The target is a CENP-V/GFA domain-containing protein from Betaproteobacteria.

Target sequence: MPESGTARCHCGGVEMVAEFPSRFVAHCYCASCRRTHAAGVVTWIGFRREQVRITKGADLIRDYESSRGTHRKFCGQCGTRLAFESSHGKWAEEVHMPLAIFTTPVDRPPGGNAFPEERPDWAPFNAHERD

Starting minibinder: GRRFAGMSPRELARALMRDGKRFAQYRSVMEMMYPEEYEEFLSKGFSESVFEAFRDALDFMLMHADSEEEAEEAEDLLEELDELEEELR

Every structure and every change in binding described here is a computer prediction, with nothing measured in the lab.

Round one makes Val29Trp and Met63His in the binder, and the pair is computed to be strongly unfavorable. In the starting design, Val29 on helix 2 touches the target's Phe115, while Met63 on helix 4 nestles among its Phe84, Trp91 and His96. The variant cannot be placed reliably. Extra bulk at 29 or a rigid, polar ring at 63 might spoil that fit.

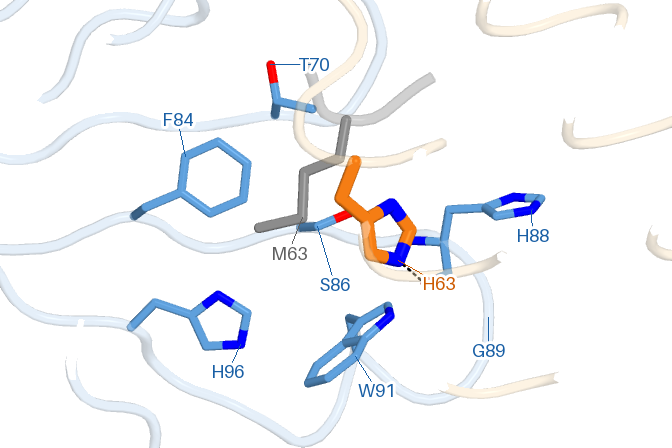
Met63His near the target's Phe84, Trp91 and His96, with the old side chain gray, the new one orange and target residues blue. Here and below, any dashes link polar atoms that lie close in one sampled model; the text goes by what most predictions agree on, which may be fewer bonds.

Round two, Met32Asn with His64Phe, is also computed to be highly unfavorable. Met32 normally rests against the target's Ala114, and His64 against its Cys30, Phe84 and Phe115. Again no dependable complex emerges, so we cannot separate the loss of a greasy side chain at 32 from the altered ring at 64.

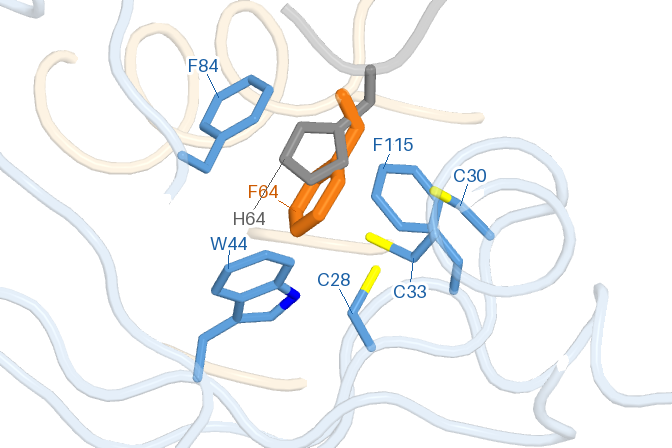
His64Phe near the target's Cys30, Phe84 and Phe115.

Round three tries Ala74Ile alone. It is computed to be favorable and becomes the incumbent, our best design so far. Neither side chain at this helix 5 position keeps in contact with the target. Isoleucine may fill out the binder's own core, but the interface offers no explanation.

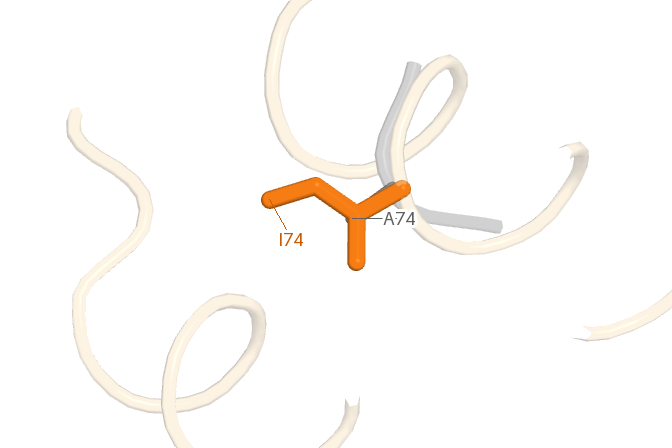
Ala74Ile, with no target residue close enough to draw.

In round four, Ser28Thr and Asp66Arg together are computed to be very unfavorable. Threonine touches the target's Pro116, as serine does. In the loop after helix 4, however, Asp66 forms a salt bridge with the target's Arg35 and touches its Ala31 and Ser32; arginine keeps only Ala31. Bringing a positive charge toward Arg35 plausibly hurts, though threonine may contribute.

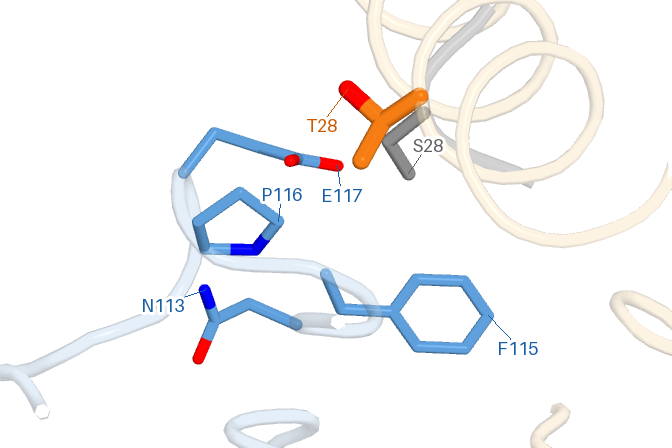
Ser28Thr beside the target's Phe115, Pro116 and Glu117.

Round five combines Met33Phe and His64Glu, which are computed to be about neutral, so the incumbent stays. At the end of helix 2, Phe33 keeps methionine's contact with the target's Trp91 and also reaches its Phe24. Glu64 gives up the target's Phe84 but gains a salt bridge to its Arg72 and a backbone hydrogen bond with its Ser32. Gains and losses may cancel.

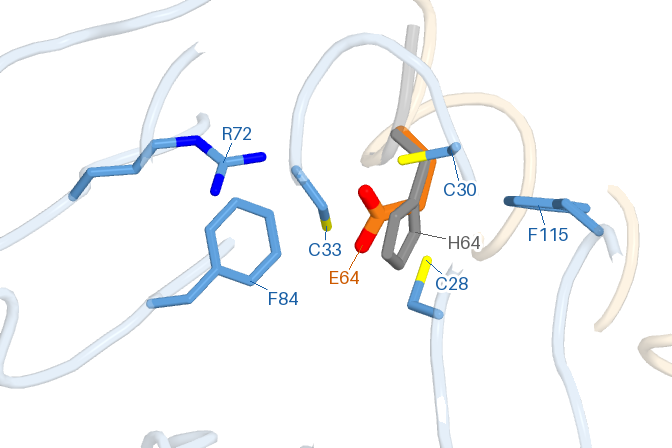
His64Glu among the target's Cys30, Arg72, Phe84 and Phe115.

For round six, Gln25Tyr and Leu62Val, the computed effect is unfavorable. Tyrosine preserves glutamine's contact with the target's Phe115 and hydrogen bond to its Glu118, and adds contact with its Glu117. Valine, like leucine, touches the target's His88. These contacts don't account for the decline, although valine is a poorer helix former.

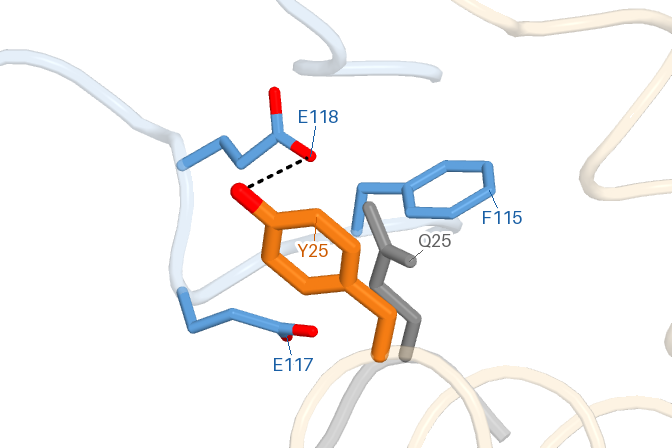
Gln25Tyr beside the target's Phe115, Glu117 and Glu118.

Round seven is Ser28Ile by itself, and it is computed to be sharply unfavorable. Isoleucine still meets the target's Pro116, but the binder's Val29 loses the target's Phe115, and its Met32 loses Gly112 and Asn113. A branched side chain here seems to pry helix 2 off this target loop, which could also apply to the earlier threonine.

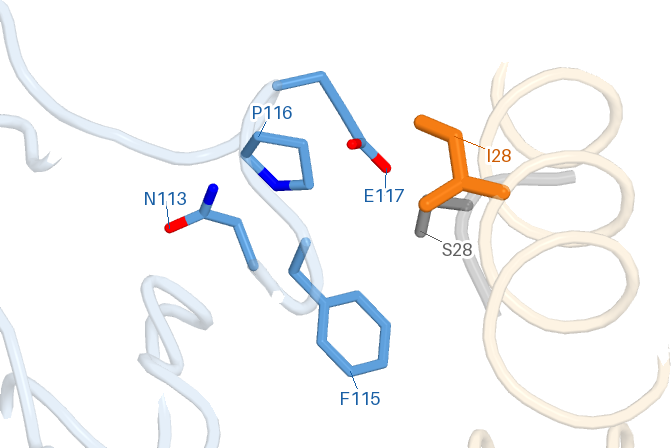
Ser28Ile beside the target's Asn113, Phe115 and Pro116.

Met33Ile and Asp59Lys, in round eight, are computed to be heavily unfavorable. The binder shifts its position. Residue 33 trades the target's Trp91 for Phe24. Lys59 leaves the target's His88, where aspartate sits, and pairs with its Glu93, but also approaches the like charge of its Arg48. The binder's Asp56 loses the target's Lys90. A new salt bridge evidently need not make up for a disturbed interface.

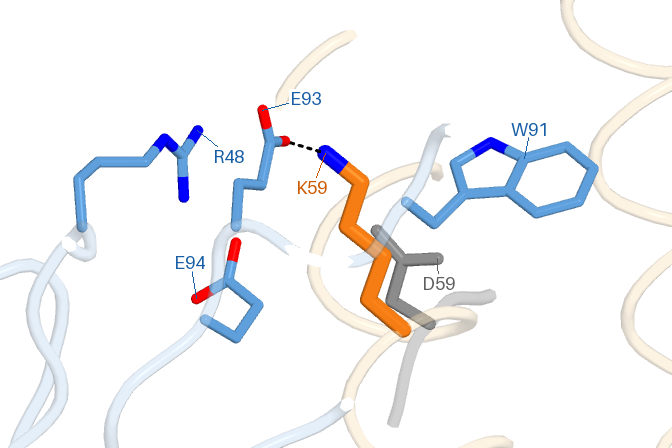
Asp59Lys with the target's Arg48, Trp91, Glu93 and Glu94, the old binder overlaid on the new pose.

Round nine brings Asp56Glu and Glu75Gln, computed to make little difference, and neither is kept. On helix 4, Glu56 preserves the salt bridge to the target's Lys90 and the backbone hydrogen bond with its Trp91. On helix 5, Gln75 only grazes the target's Arg68, where glutamate forms a salt bridge. That ion pair looks dispensable.

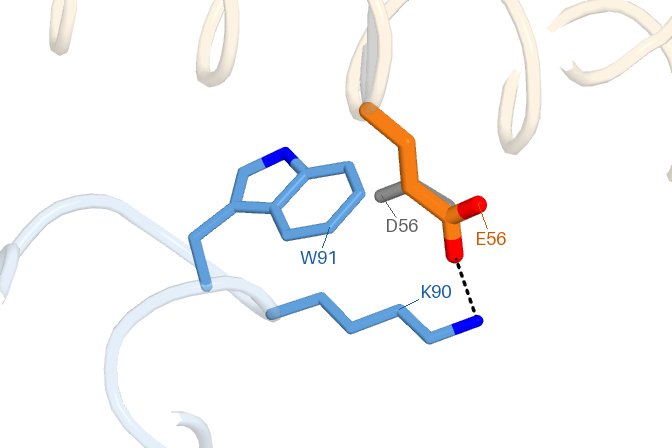
Asp56Glu beside the target's Lys90 and Trp91.

Round ten pairs Met32Leu with Asp56Asn. This is computed to be favorable, and both changes enter the incumbent. Leucine covers the target's Gly112, Asn113 and Ala114, just as methionine does. Asparagine forfeits the salt bridge but retains contact with the target's Lys90 and the backbone bond with its Trp91. The binder's Ser28 also gains a hydrogen bond to the target's Glu117. Perhaps the less flexible leucine seats helix 2 better, but neither change is tested alone.

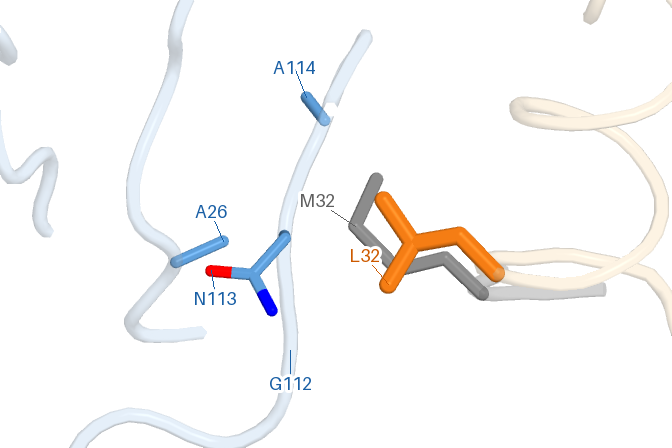
Met32Leu against the target's Ala26, Gly112, Asn113 and Ala114.

Ala65Glu and Asp66Glu make up round eleven, and are computed to be unfavorable. Residue 65 goes from brushing the target's Ser32 and Ser67 to a backbone hydrogen bond with that Ser67. Glu66 keeps the bridge to the target's Arg35 but loses its Ala31. With the charge at 66 preserved, the difficulty may be fitting longer side chains into this loop.

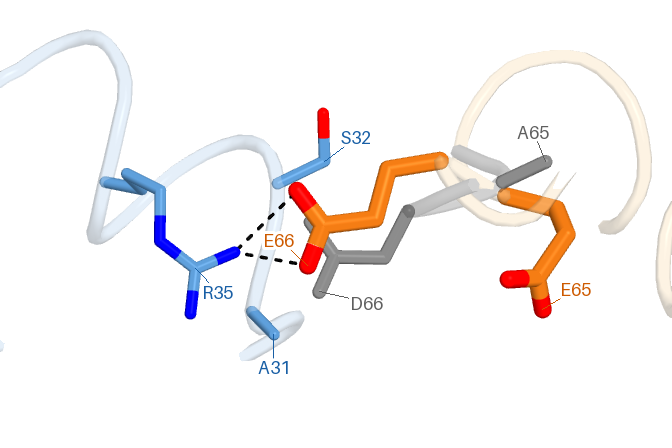
Asp66Glu and Ala65Glu near the target's Ala31, Ser32 and Arg35.

In round twelve, Lys21Leu with Glu68Asp is computed to be essentially neutral, leaving the incumbent in place. Both positions are peripheral: Leu21 just reaches the target's Glu118, and either acid at 68 only skims the target's Arg68. The binder's Asp66 loses its bridge to the target's Arg35, suggesting that this pairing is not essential either.

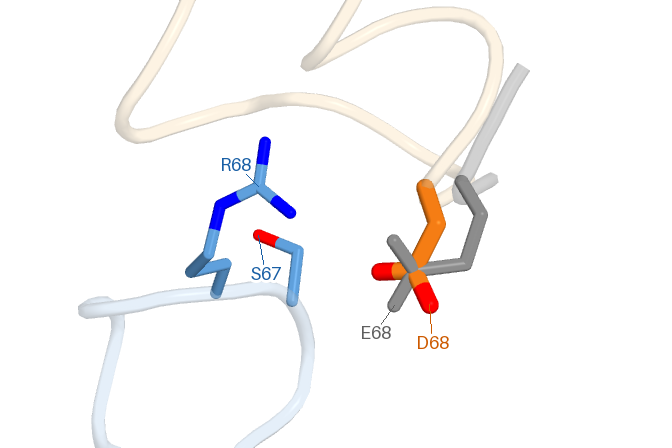
Glu68Asp near the target's Ser67 and Arg68.

Round thirteen tests Asn56Asp and Ile74Leu, with a computed effect near neutral, so Asn56 and Ile74 remain. Aspartate restores the salt bridge to the target's Lys90, and residue 74 still has no lasting target contact. Charge at 56 appears optional, which hints, without proving it, that Leu32 drives the gain in round ten.

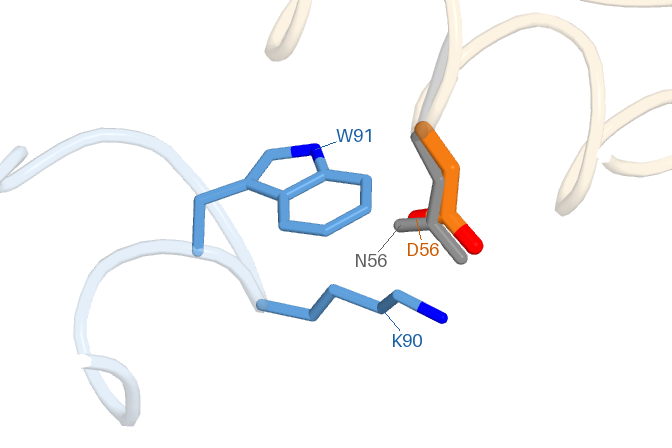
Asn56Asp beside the target's Lys90 and Trp91.

Round fourteen, Ala65Gly with Asp66Glu, is computed to be severely unfavorable. The incumbent's loop lies against the target's Ala31, Ser32 and Arg35, but this variant finds no trustworthy placement. It differs from round eleven only at 65, so glycine accounts for the steeper drop, perhaps by loosening the end of helix 4.

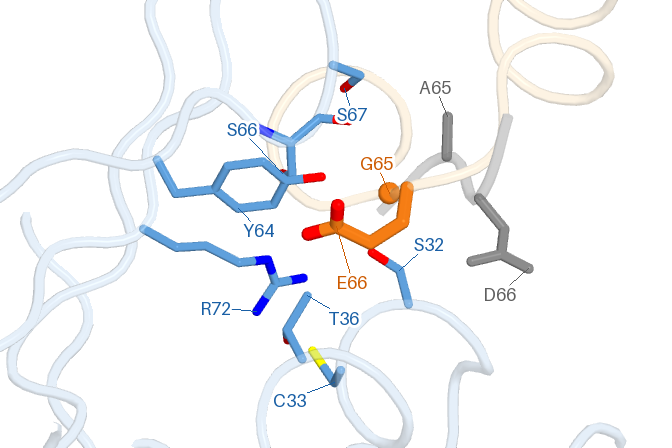
Asp66Glu and Ala65Gly, overlaid on the earlier design's pose, near the target's Ser32, Cys33, Ser67 and Arg72.

In round fifteen, Asp59Thr and His64Tyr are computed to be strongly unfavorable. Threonine keeps the target's His88 and adds a hydrogen bond to its Trp91. Tyrosine keeps histidine's partners and adds the target's Cys28 and Cys33. Yet the binder's Met63 loses the target's Glu85 and His96. The larger ring may displace its neighbor, although threonine could also be responsible.

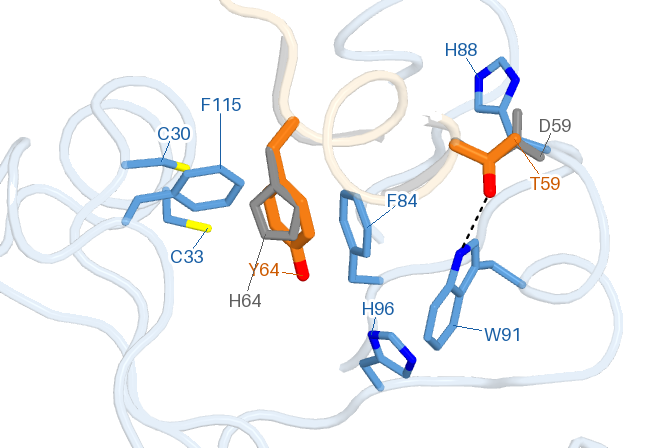
His64Tyr and Asp59Thr among the target's Cys30, Phe84, His88, Trp91 and Phe115.

Gln25Lys and His64Gln, in round sixteen, are computed to be very unfavorable. Gln25 and His64 both touch the target's Phe115 in the incumbent, and Gln25 hydrogen bonds to its Glu118. Lysine might seem suited to that acidic neighbor, but the prediction settles on no reliable arrangement, leaving the cause unclear.

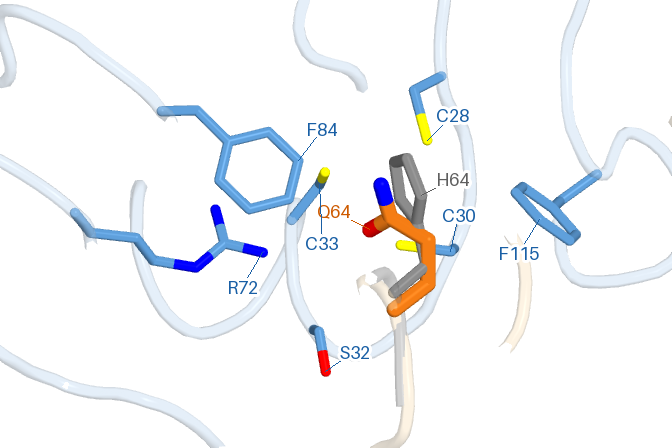
His64Gln near the target's Cys30, Phe84 and Phe115.

Round seventeen introduces His64Arg and Asp66Tyr, computed to be roughly neutral and not carried forward. Arginine retains the target's Cys30, Phe84 and Phe115, adding its Cys28 and a backbone hydrogen bond with its Ser32. Tyrosine lies against the target's Arg35 and hydrogen bonds to it, replacing the salt bridge. So, at least in combination, both positions accept quite different chemistry.

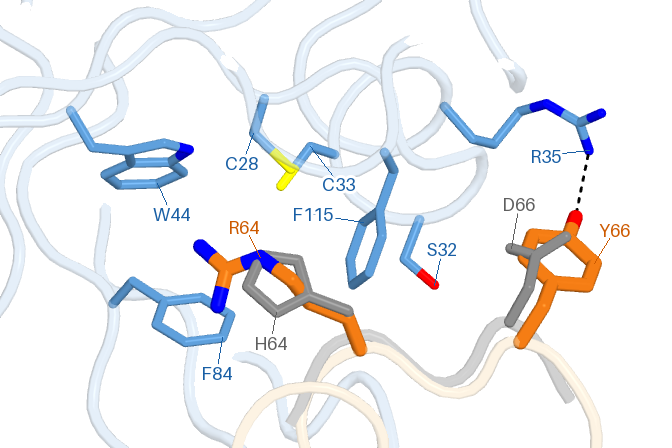
His64Arg and Asp66Tyr among the target's Ser32, Arg35, Phe84 and Phe115.

Round eighteen combines Met33Phe with Ala71Ile. The pair is computed to be favorable and joins the incumbent. Phe33 again spans the target's Phe24 and Trp91, a natural setting for an aromatic ring, while Ile71 on helix 5 comes lightly against its Ser67 and Arg68. The binder's Leu32 gains the target's Ala26, and its Ser28 switches its hydrogen bond to the backbone of the target's Phe115. Aromatic packing is an appealing explanation, but Ile71 may share the credit.

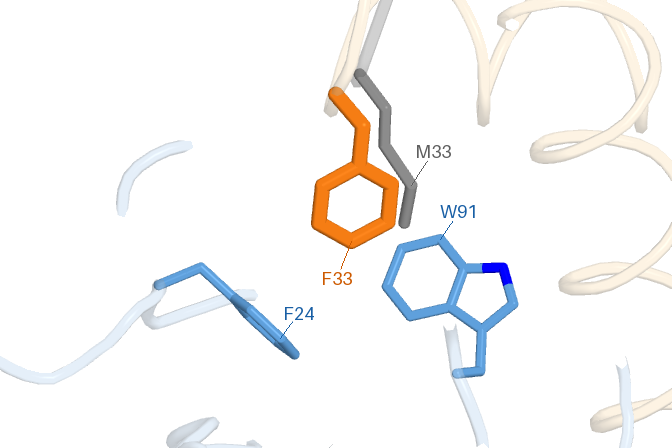
Met33Phe beside the target's Phe24 and Trp91.

In round nineteen, Ala13Met and Phe46Met are computed to be about neutral, and the incumbent stands. Residue 13 on helix 1 and residue 46 in a loop make no persistent contact with the target before or after, consistent with that result.

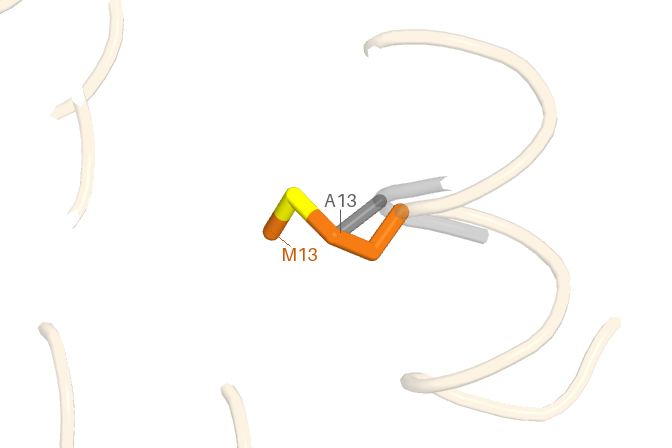
Ala13Met, with no target residue near enough to show.

The best design overall is therefore the one from round eighteen, carrying Met32Leu, Met33Phe, Asp56Asn, Ala71Ile and Ala74Ile. Its predicted binding is far better than the starting design's, and its interface is modelled with confidence.

Final sequence: GRRFAGMSPRELARALMRDGKRFAQYRSVMELFYPEEYEEFLSKGFSESVFEAFRNALDFMLMHADSEEEIEEIEDLLEELDELEEELR

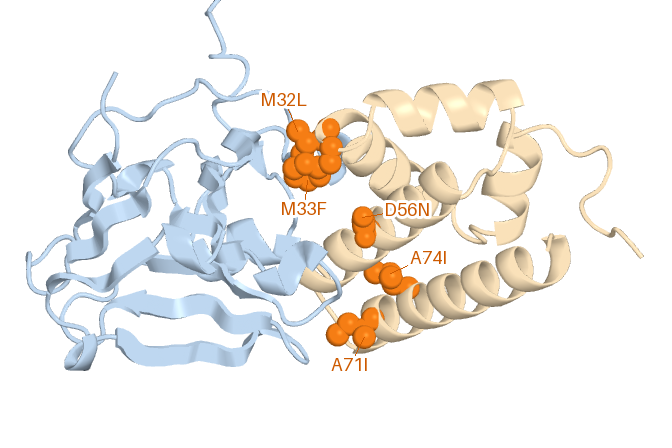
The final complex, with the target pale blue, the binder pale orange and side chains that differ from the start as orange spheres.

What does this target want? The predictions favor two binder helices covering its aromatic residues. On helix 2, they favor Gln25 by the target's Glu118, a small serine at 28 and valine at 29 by its Phe115, leucine at 32 over its Ala26 and Ala114, and phenylalanine at 33 against its Phe24 and Trp91. On helix 4, they retain Asp59 and Leu62 by the target's His88, Phe60 against its Trp91 and Phe115, flexible Met63 against its Phe84 and His96, and His64 by its Cys30, Phe84 and Phe115. Asparagine or an acid serves at 56, Ala65 and Asp66 suit the loop, and larger hydrophobic residues at 71 and 74 accompany gains.

The predictions most clearly disfavor isoleucine at 28 and glycine at 65. Arginine at 66, lysine or threonine at 59, and phenylalanine or tyrosine at 64 are suspect, though each appears only alongside another change. Overall, they favor a close, undisturbed fit over extra contacts or salt bridges at the rim.